# Side-chain recognition between a minibinder and an amidase

The starting design was a helical minibinder of 72 residues, set against N-acetylmuramoyl-L-alanine amidase, an enzyme that cleaves bacterial peptidoglycan.

Target sequence, possibly a single domain of the enzyme: MRDIKYIVVHCSATQAGKAFTAKDIDRWHKERGWKGIGYHYVVNIDGSEETGRPEEQIGAHVKDYNKSSIGVCYIGGLNRMNKPEDTRTPQQKTALLALLKRLRRKYPKAKIVGHRDLSKDLNGNGTIESFEWSKACPSYNASLEYKNL

Starting binder sequence: QYDEQDVDDAFMSLGMIQYFGKIRKAFKRDGEIRFEDFKKMVETITGRRFSKEEIADLRKLHKAMREVYANR

Folding the sequences together gives this model.
Amino acid sequence: MRDIKYIVVHCSATQAGKAFTAKDIDRWHKERGWKGIGYHYVVNIDGSEETGRPEEQIGAHVKDYNKSSIGVCYIGGLNRMNKPEDTRTPQQKTALLALLKRLRRKYPKAKIVGHRDLSKDLNGNGTIESFEWSKACPSYNASLEYKNL
Amino acid sequence: QYDEQDVDDAFMSLGMIQYFGKIRKAFKRDGEIRFEDFKKMVETITGRRFSKEEIADLRKLHKAMREVYANR
């Protein structure tokens, strides 16, 4: 069993209402040269939960933290202007909360954070400016929302 | 210098992650593509027009893709 220290919330960086699935993410991650989907769970716009990469396997969702984390991705995170926005449907909010409670019970020492809470340390070197995504994902403050779980 | 993660972050930031494969394939065919032609190619593939603010990110993506993929 992996020693899980973080449960990391992401979004797919897709527009509100676009009904992409774990299969779509798997395809996109393969196109990047990865083995397949890097998240362990996907929460669809209708609130249904799909499994991604098996939980016992190391994910591919946050540099330097993959070994010690579970990746959870909800479909969305951009408004129709392609700007970061909390696009979670009511069904997604309910499903995310239930999933995170389940994972918190399984990994009682793990912290629930958003991707952006970890990415700032990964972008701070060299002459090249970081892209704004590292400051935005998952388009809401997950560490605050779930702090009492 | 930009790496593959920076390219991924740019696609996410621009809301274009679903088009990564098509854009990379088209970019590979013309890896010396100038920005204005890159922009037209991206607009064609995505069906989008980019705002003034988004053009700055698109220029960064163009540079990042040239650094990461142009020498393969």

All structures and binding outcomes described here were computational predictions, and none was measured.

From binder helix 1, D8 formed a salt bridge with target R32, D9 and A10 lay against target F131, and D9 and M12 met target W133, with M12 also reaching target A13. From helix 2, I17, Q18 and F20 covered a patch made of target F20, W28, E31 and R32. Binder Y2 and K60 also touched target F131.

## Q18->F

Binder Q18, which rested against target F20 and W28, became phenylalanine. The modelled interaction got weaker, and the starting design remained the baseline. The variant could not be placed reliably, leaving it unclear why a ring fared poorly beside these aromatic neighbours.

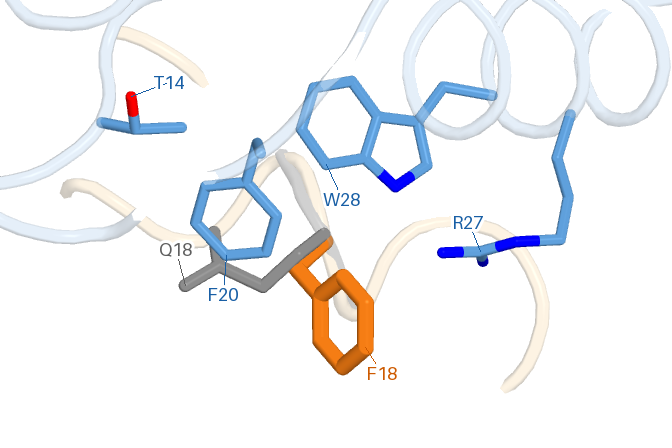
Q18->F near target F20 and W28, with the old side chain in gray, the new one in orange and target residues in blue. Throughout, dashed lines are the polar contacts of just the one model drawn; the text counts only contacts that most of the models share.

## D8->Y, M12->I and E54->I

This design replaced binder D8, the partner of target R32; M12, which met target A13 and W133; and E54 in helix 4, which grazed target M81. A large predicted loss followed, and the baseline stood. No dependable pose emerged. Removing the salt bridge was one plausible cause, although the substitutions could not be separated.

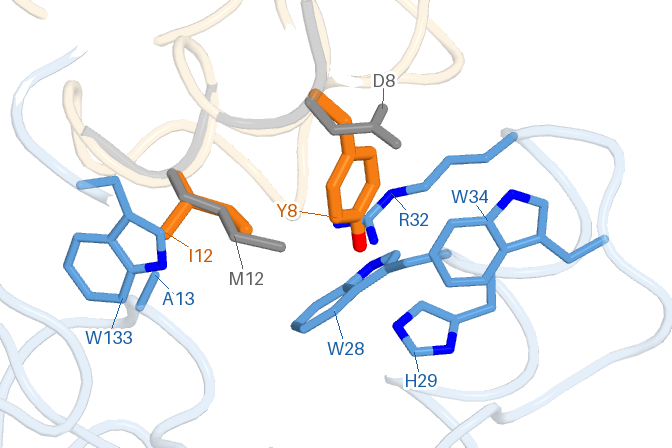
M12->I and D8->Y laid onto the earlier pose, near target A13, R32 and W133.

## A10->E and R48->Y

Binder A10 sat against target F131, while R48, in a loop, only brushed target N82. Changing them to glutamate and tyrosine was expected to hurt badly, and neither was kept. The binding geometry was uncertain, but a carboxylate may have been poorly solvated where a methyl group had met the target ring.

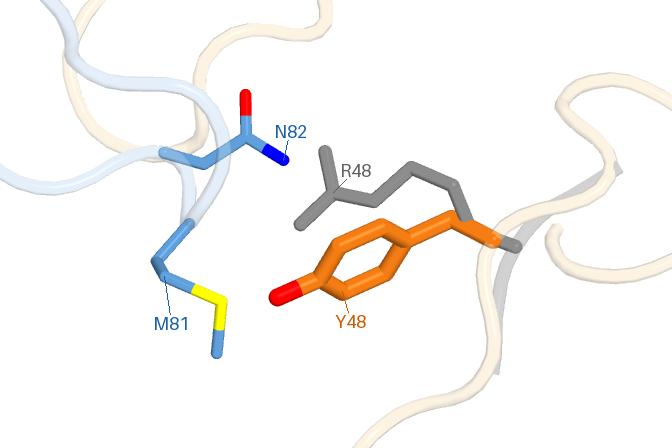
R48->Y superimposed on the earlier pose, beside target M81 and N82.

## Y2->N and E67->W

Binder Y2, a loop residue touching target F131, became asparagine, and E67 in helix 4, which had no consistent target partner, became tryptophan. Predicted affinity was lower, so the pair was dropped. Without a trustworthy pose, the loss of ring contact at position 2 was only a possible explanation.

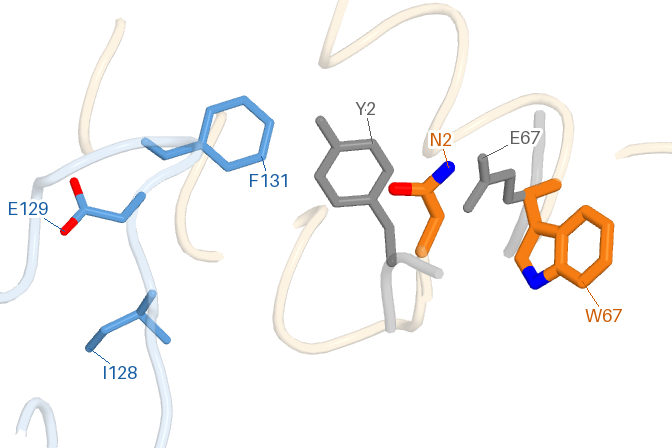
Y2->N and E67->W, shown with target I128, E129 and F131.

## I17->W

In helix 2, binder I17 lay against target W28 and R32. Substituting tryptophan gave a large predicted gain, and this design became the baseline.

W17 retained both neighbours, reached target H29 and W34, and formed a hydrogen bond to H29. Elsewhere, binder E4 gained a salt bridge with target R32. The indole probably suited this aromatic patch because it offered both a broad surface and a hydrogen-bond donor.

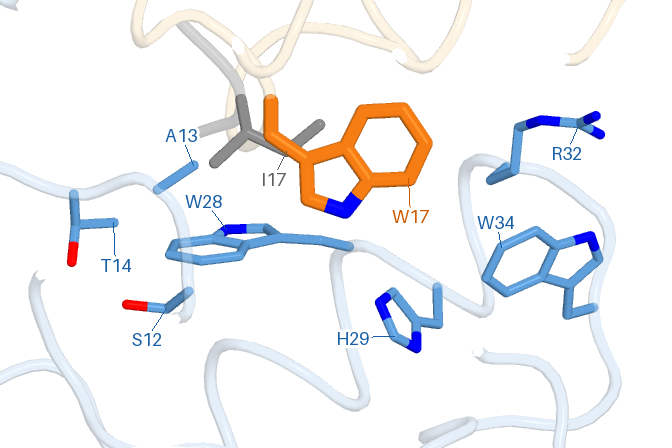
I17->W among target W28, H29, R32 and W34.

## A10->F and M12->E

Both substitutions fell in binder helix 1, where A10 faced target F131 and M12 faced target A13 and W133. Together they were predicted to be strongly deleterious and were discarded. The complex had no well-defined arrangement. Crowding at position 10 or a charge in the nonpolar surroundings of position 12 might have contributed.

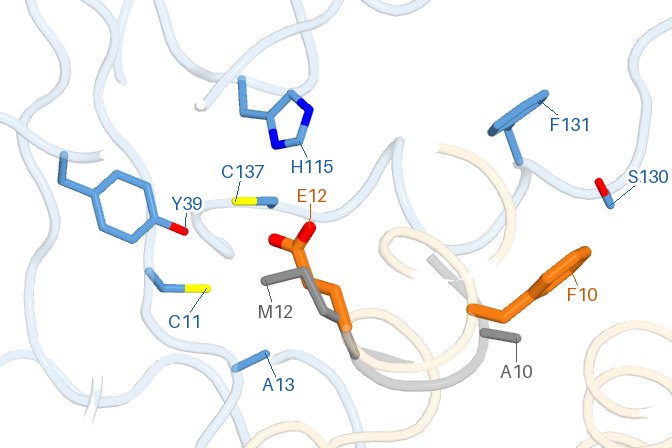
M12->E and A10->F, with target residues including A13, Y39 and F131.

## Q5->E, F20->H and D57->K

In the baseline, binder Q5 in helix 1 contacted target K63, binder F20 leaned on target R32, and D57 in helix 4 skimmed target S130 and F131. With all three replaced, the modelled interaction became much weaker, and the baseline was unchanged.

E5 stayed against target K63. H20 hydrogen-bonded to the backbone of target W28 and touched target E31 and R32. However, binder K57 approached target K83, binder R24 approached target R32, and W17 lost its packing against target H29 and R32. Charge repulsion and poorer packing may have outweighed the new hydrogen bond.

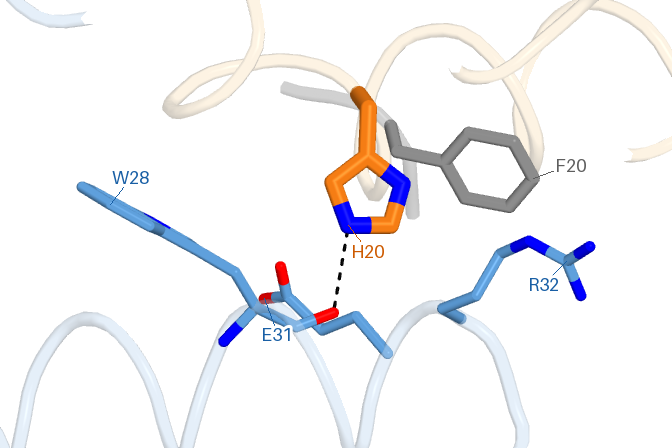
Binder F20->H beside target W28, E31 and R32.

## K60->R

Binder K60 in helix 4, then lying against target S130 and F131, became arginine. The substitution was predicted to be neutral and was not adopted. R60 kept the contact with target F131 and formed a salt bridge with target E129. That pairing apparently added little, as is common when ion pairs compete with water.

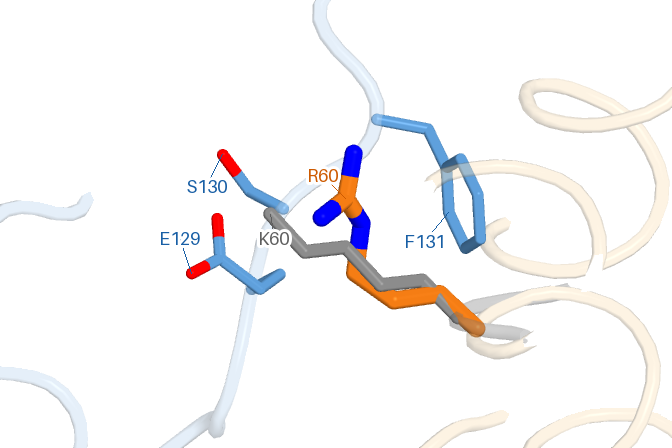
K60->R next to target E129, S130 and F131.

## L14->Q and W17->Y

Binder L14 in helix 1 had marginal contact with target N82, whereas W17 engaged target W28, H29, R32 and W34. Their replacement by glutamine and tyrosine lowered predicted affinity, so both were retained.

Q14 remained peripheral, and binder S13 gained contact with target W133. Y17 reached only target W28 and R32 and lacked the hydrogen bond to target H29, making the smaller ring the likelier source of the loss.

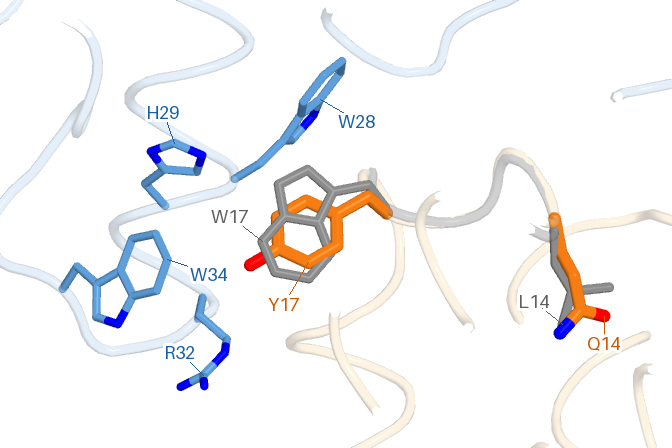
W17->Y and L14->Q, shown with target W28, H29, R32 and W34.

## F20->H

Histidine now replaced binder F20, the neighbour of target R32, with no accompanying substitution. The predicted loss was large, and phenylalanine stayed. No reliable structure was available to explain it, but in this background the more polar ring was evidently costly by itself.

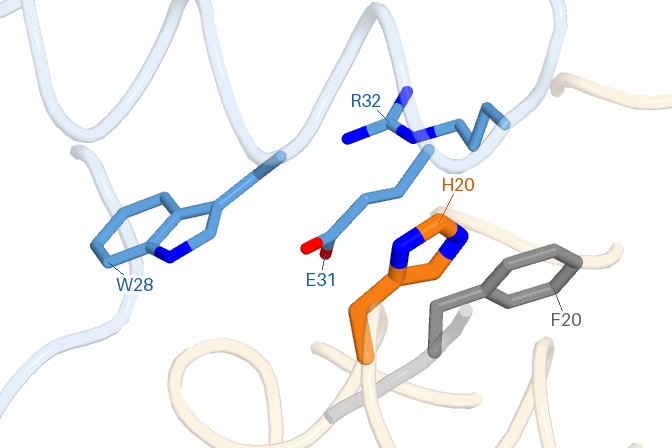
The single binder substitution F20->H near target W28, E31 and R32.

## Q18->V

Binder Q18, which touched target W28 in this baseline, was shortened to valine. Predicted affinity fell sharply, and the design was set aside. V18 still met target W28, so the contacts did not explain the result. Valine's short reach, lack of a polar tip and modest helix propensity were all possible factors.

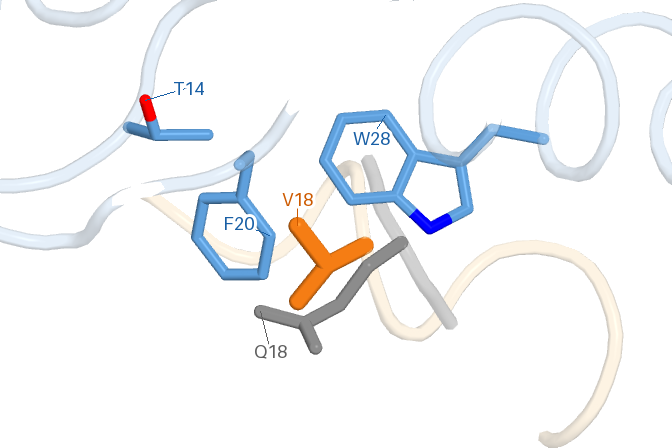
Q18->V near target T14, F20 and W28.

## Y2->W

Tryptophan took the place of binder Y2, which lay against target I128 and F131. This was expected to hurt, and tyrosine was kept. W2 contacted only target F131, suggesting that the larger ring fitted this loop surface less well.

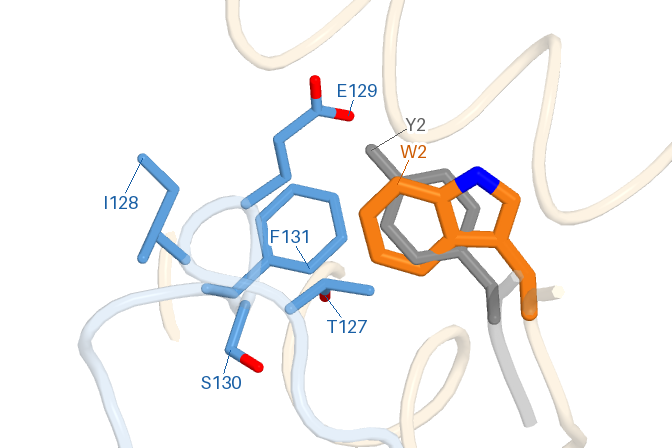
Y2->W beside the target loop from T127 to F131.

## M12->H and A64->V

This design altered binder M12, seated against target A13 and W133, and A64 in helix 4, at the fringe of target F131. The modelled interaction weakened greatly, and neither substitution went forward. The pose was unresolved, though a rigid, polar imidazole may have been a poor replacement for flexible methionine.

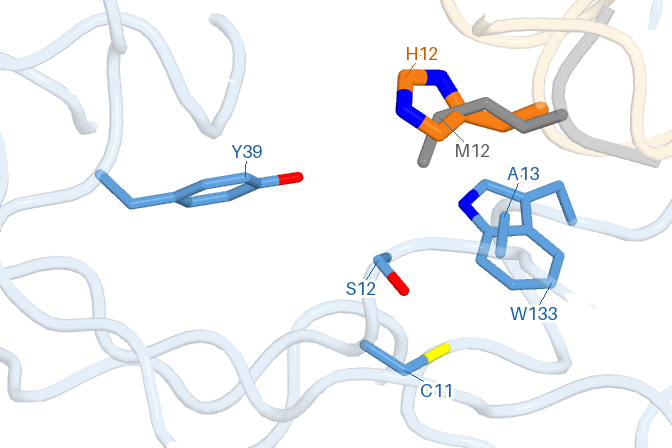
M12->H among target S12, A13, Y39 and W133.

## E4->D, Q18->E and F20->H

Binder E4 in helix 1 formed a salt bridge with target R32, Q18 touched target W28, and binder F20 touched target R32. Replacing them together was predicted to be beneficial, and all three substitutions entered the baseline.

E18 formed a salt bridge with target K18, lay against target F20 and W28, and made a backbone hydrogen bond to W28. H20 hydrogen-bonded to the backbone of target W28 and contacted target W28, E31 and R32. D4 touched target R32 without the former salt bridge. Meanwhile, W17 lost packing against target H29 and R32, and binder R24 came near that same arginine.

The new ion pair at position 18 was a plausible source of the gain, but no design isolated it. Since F20->H alone had caused a large predicted loss, its effect seemed to depend on the accompanying residues.

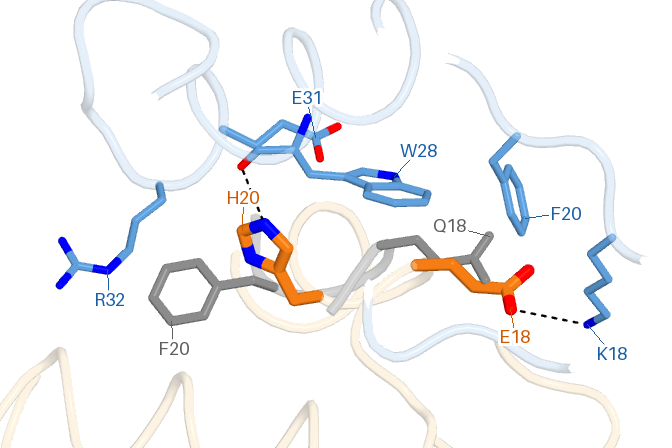
Binder Q18->E and F20->H with target K18, F20, W28, E31 and R32.

## M12->E

Binder M12, still against target A13 and W133, was changed to glutamate on its own. Predicted affinity dropped, and methionine remained. E12 had the same neighbours, so the penalty probably came from stripping water from a carboxylate at a nonpolar surface.

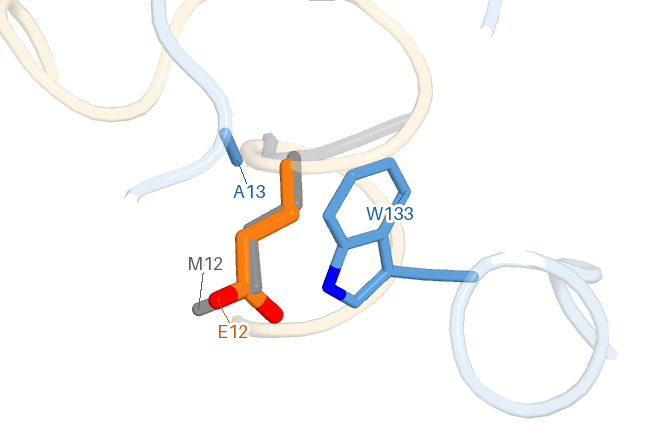
M12->E beside target A13 and W133.

## Q5->E and K25->R

Binder Q5 made only glancing contact with target R32 and K63, and K25 in helix 2 had no persistent target partner. With glutamate and arginine in their places, the modelled interaction got stronger, and this design became the baseline.

E5 remained marginal, while R25 formed a salt bridge with target E31. Arginine's longer reach offered the more visible explanation, although E5 might also have benefited from the nearby positive charges.

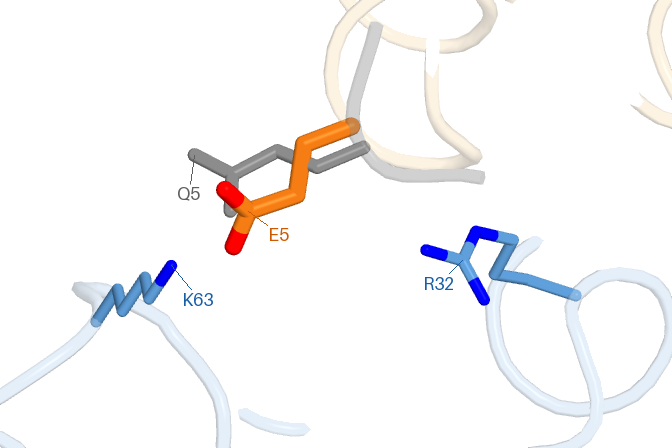
Q5->E near target R32 and K63.

## D4->N, G15->D and L61->F

Binder D4 rested on target R32, loop residue G15 lightly touched target L78 and N82, and L61 in helix 4 grazed target F131. The combined substitutions were predicted to be highly deleterious and were not retained. The binder's placement was uncertain. Losing glycine might have strained the turn between helices 1 and 2, but its effect was not isolated.

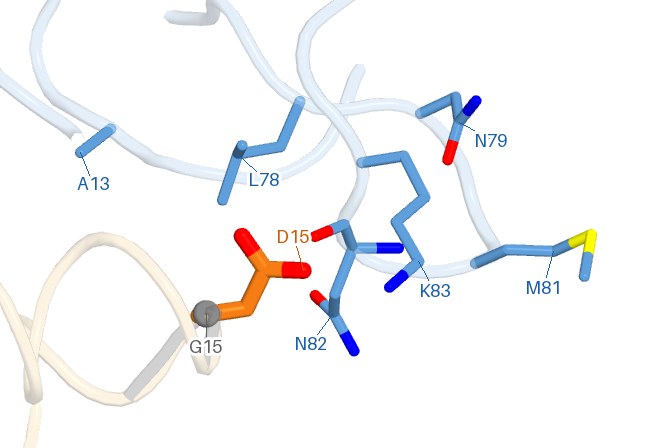
G15->D overlaid on the earlier pose, near target L78, M81 and N82.

## D4->Q, G15->D and K60->V

Here aspartate again replaced binder G15, near target L78 and N82, alongside changes to D4, against target R32, and K60, against target F131. Predicted affinity was far lower, leaving the baseline in place. No convincing pose was found. Both designs containing G15->D also removed the charge at position 4, so either change could have mattered, as could shortening K60.

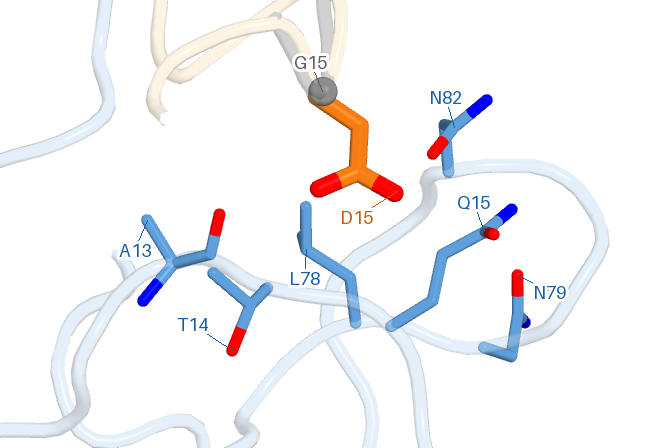
G15->D laid onto the earlier pose, with target Q15, L78 and N82.

## D8->W, A10->F and M12->E

These substitutions in binder helix 1 replaced D8, paired with target R32; A10, beside target F131; and M12, against target A13 and W133. They produced a large predicted loss and were rejected. The new contacts could not be assigned. M12->E had already been unfavourable alone, and the missing salt bridge and added bulk may have compounded its effect.

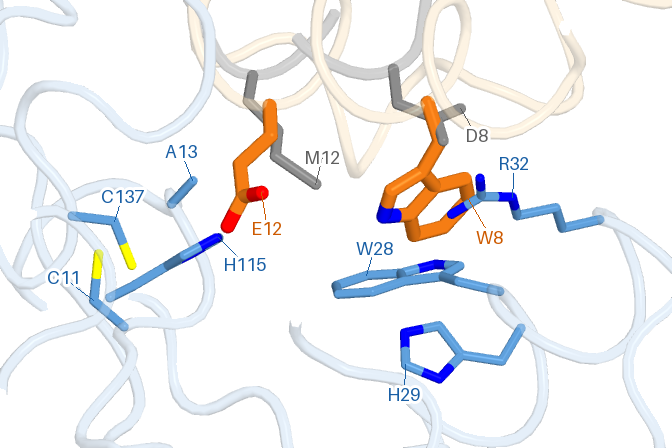
M12->E and D8->W superimposed on the earlier pose, near target A13, W28 and R32.

## The final design and the target's preferences

The best design carried E4->D, Q5->E, I17->W, Q18->E, F20->H and K25->R. Its interface was modelled with confidence, and its predicted affinity was much higher than that of the starting design.

Final binder sequence: QYDDEDVDDAFMSLGMWEYHGKIRRAFKRDGEIRFEDFKKMVETITGRRFSKEEIADLRKLHKAMREVYANR

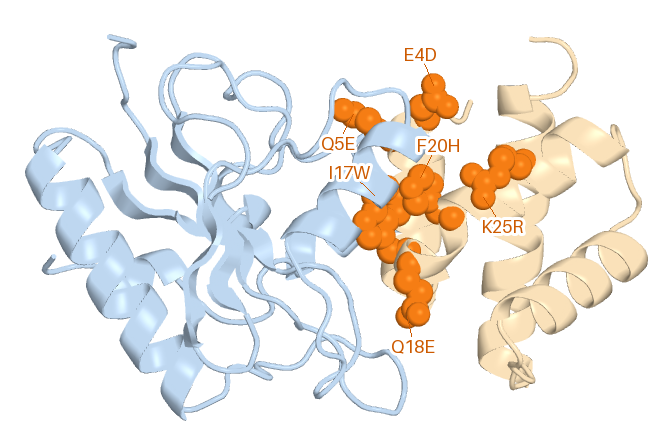
The final complex, with the target in pale blue, the binder in pale orange and side chains that differ from the start as orange spheres.

On binder helix 2, the predictions favoured a large aromatic residue at position 17, against target W28. Tryptophan there gave the only gain traced to a single substitution, although some of its initial contacts did not persist. Around it, they favoured complementary charges, with E18 facing target K18 and R25 facing target E31, each introduced alongside other changes. Binder H20 supplied a hydrogen bond to the target backbone, but entered a predicted gain only together with D4 and E18.

On helix 1, the favoured pattern was acidic side chains at positions 4 and 8 near target R32, D9 and a small A10 against target F131, and flexible, nonpolar M12 against target A13 and W133. Tyrosine was preferred at binder position 2, and lysine or arginine served about equally at 60. Support for binder D4, D8, A10 and G15 came only from combined substitutions, and D9 was never varied.

The predictions argued against a carboxylate at binder position 12, phenylalanine or valine at 18, and tryptophan at 2. More tentatively, they disfavoured aromatic residues at 8, bulk or charge at 10, and aspartate in place of the loop glycine at 15.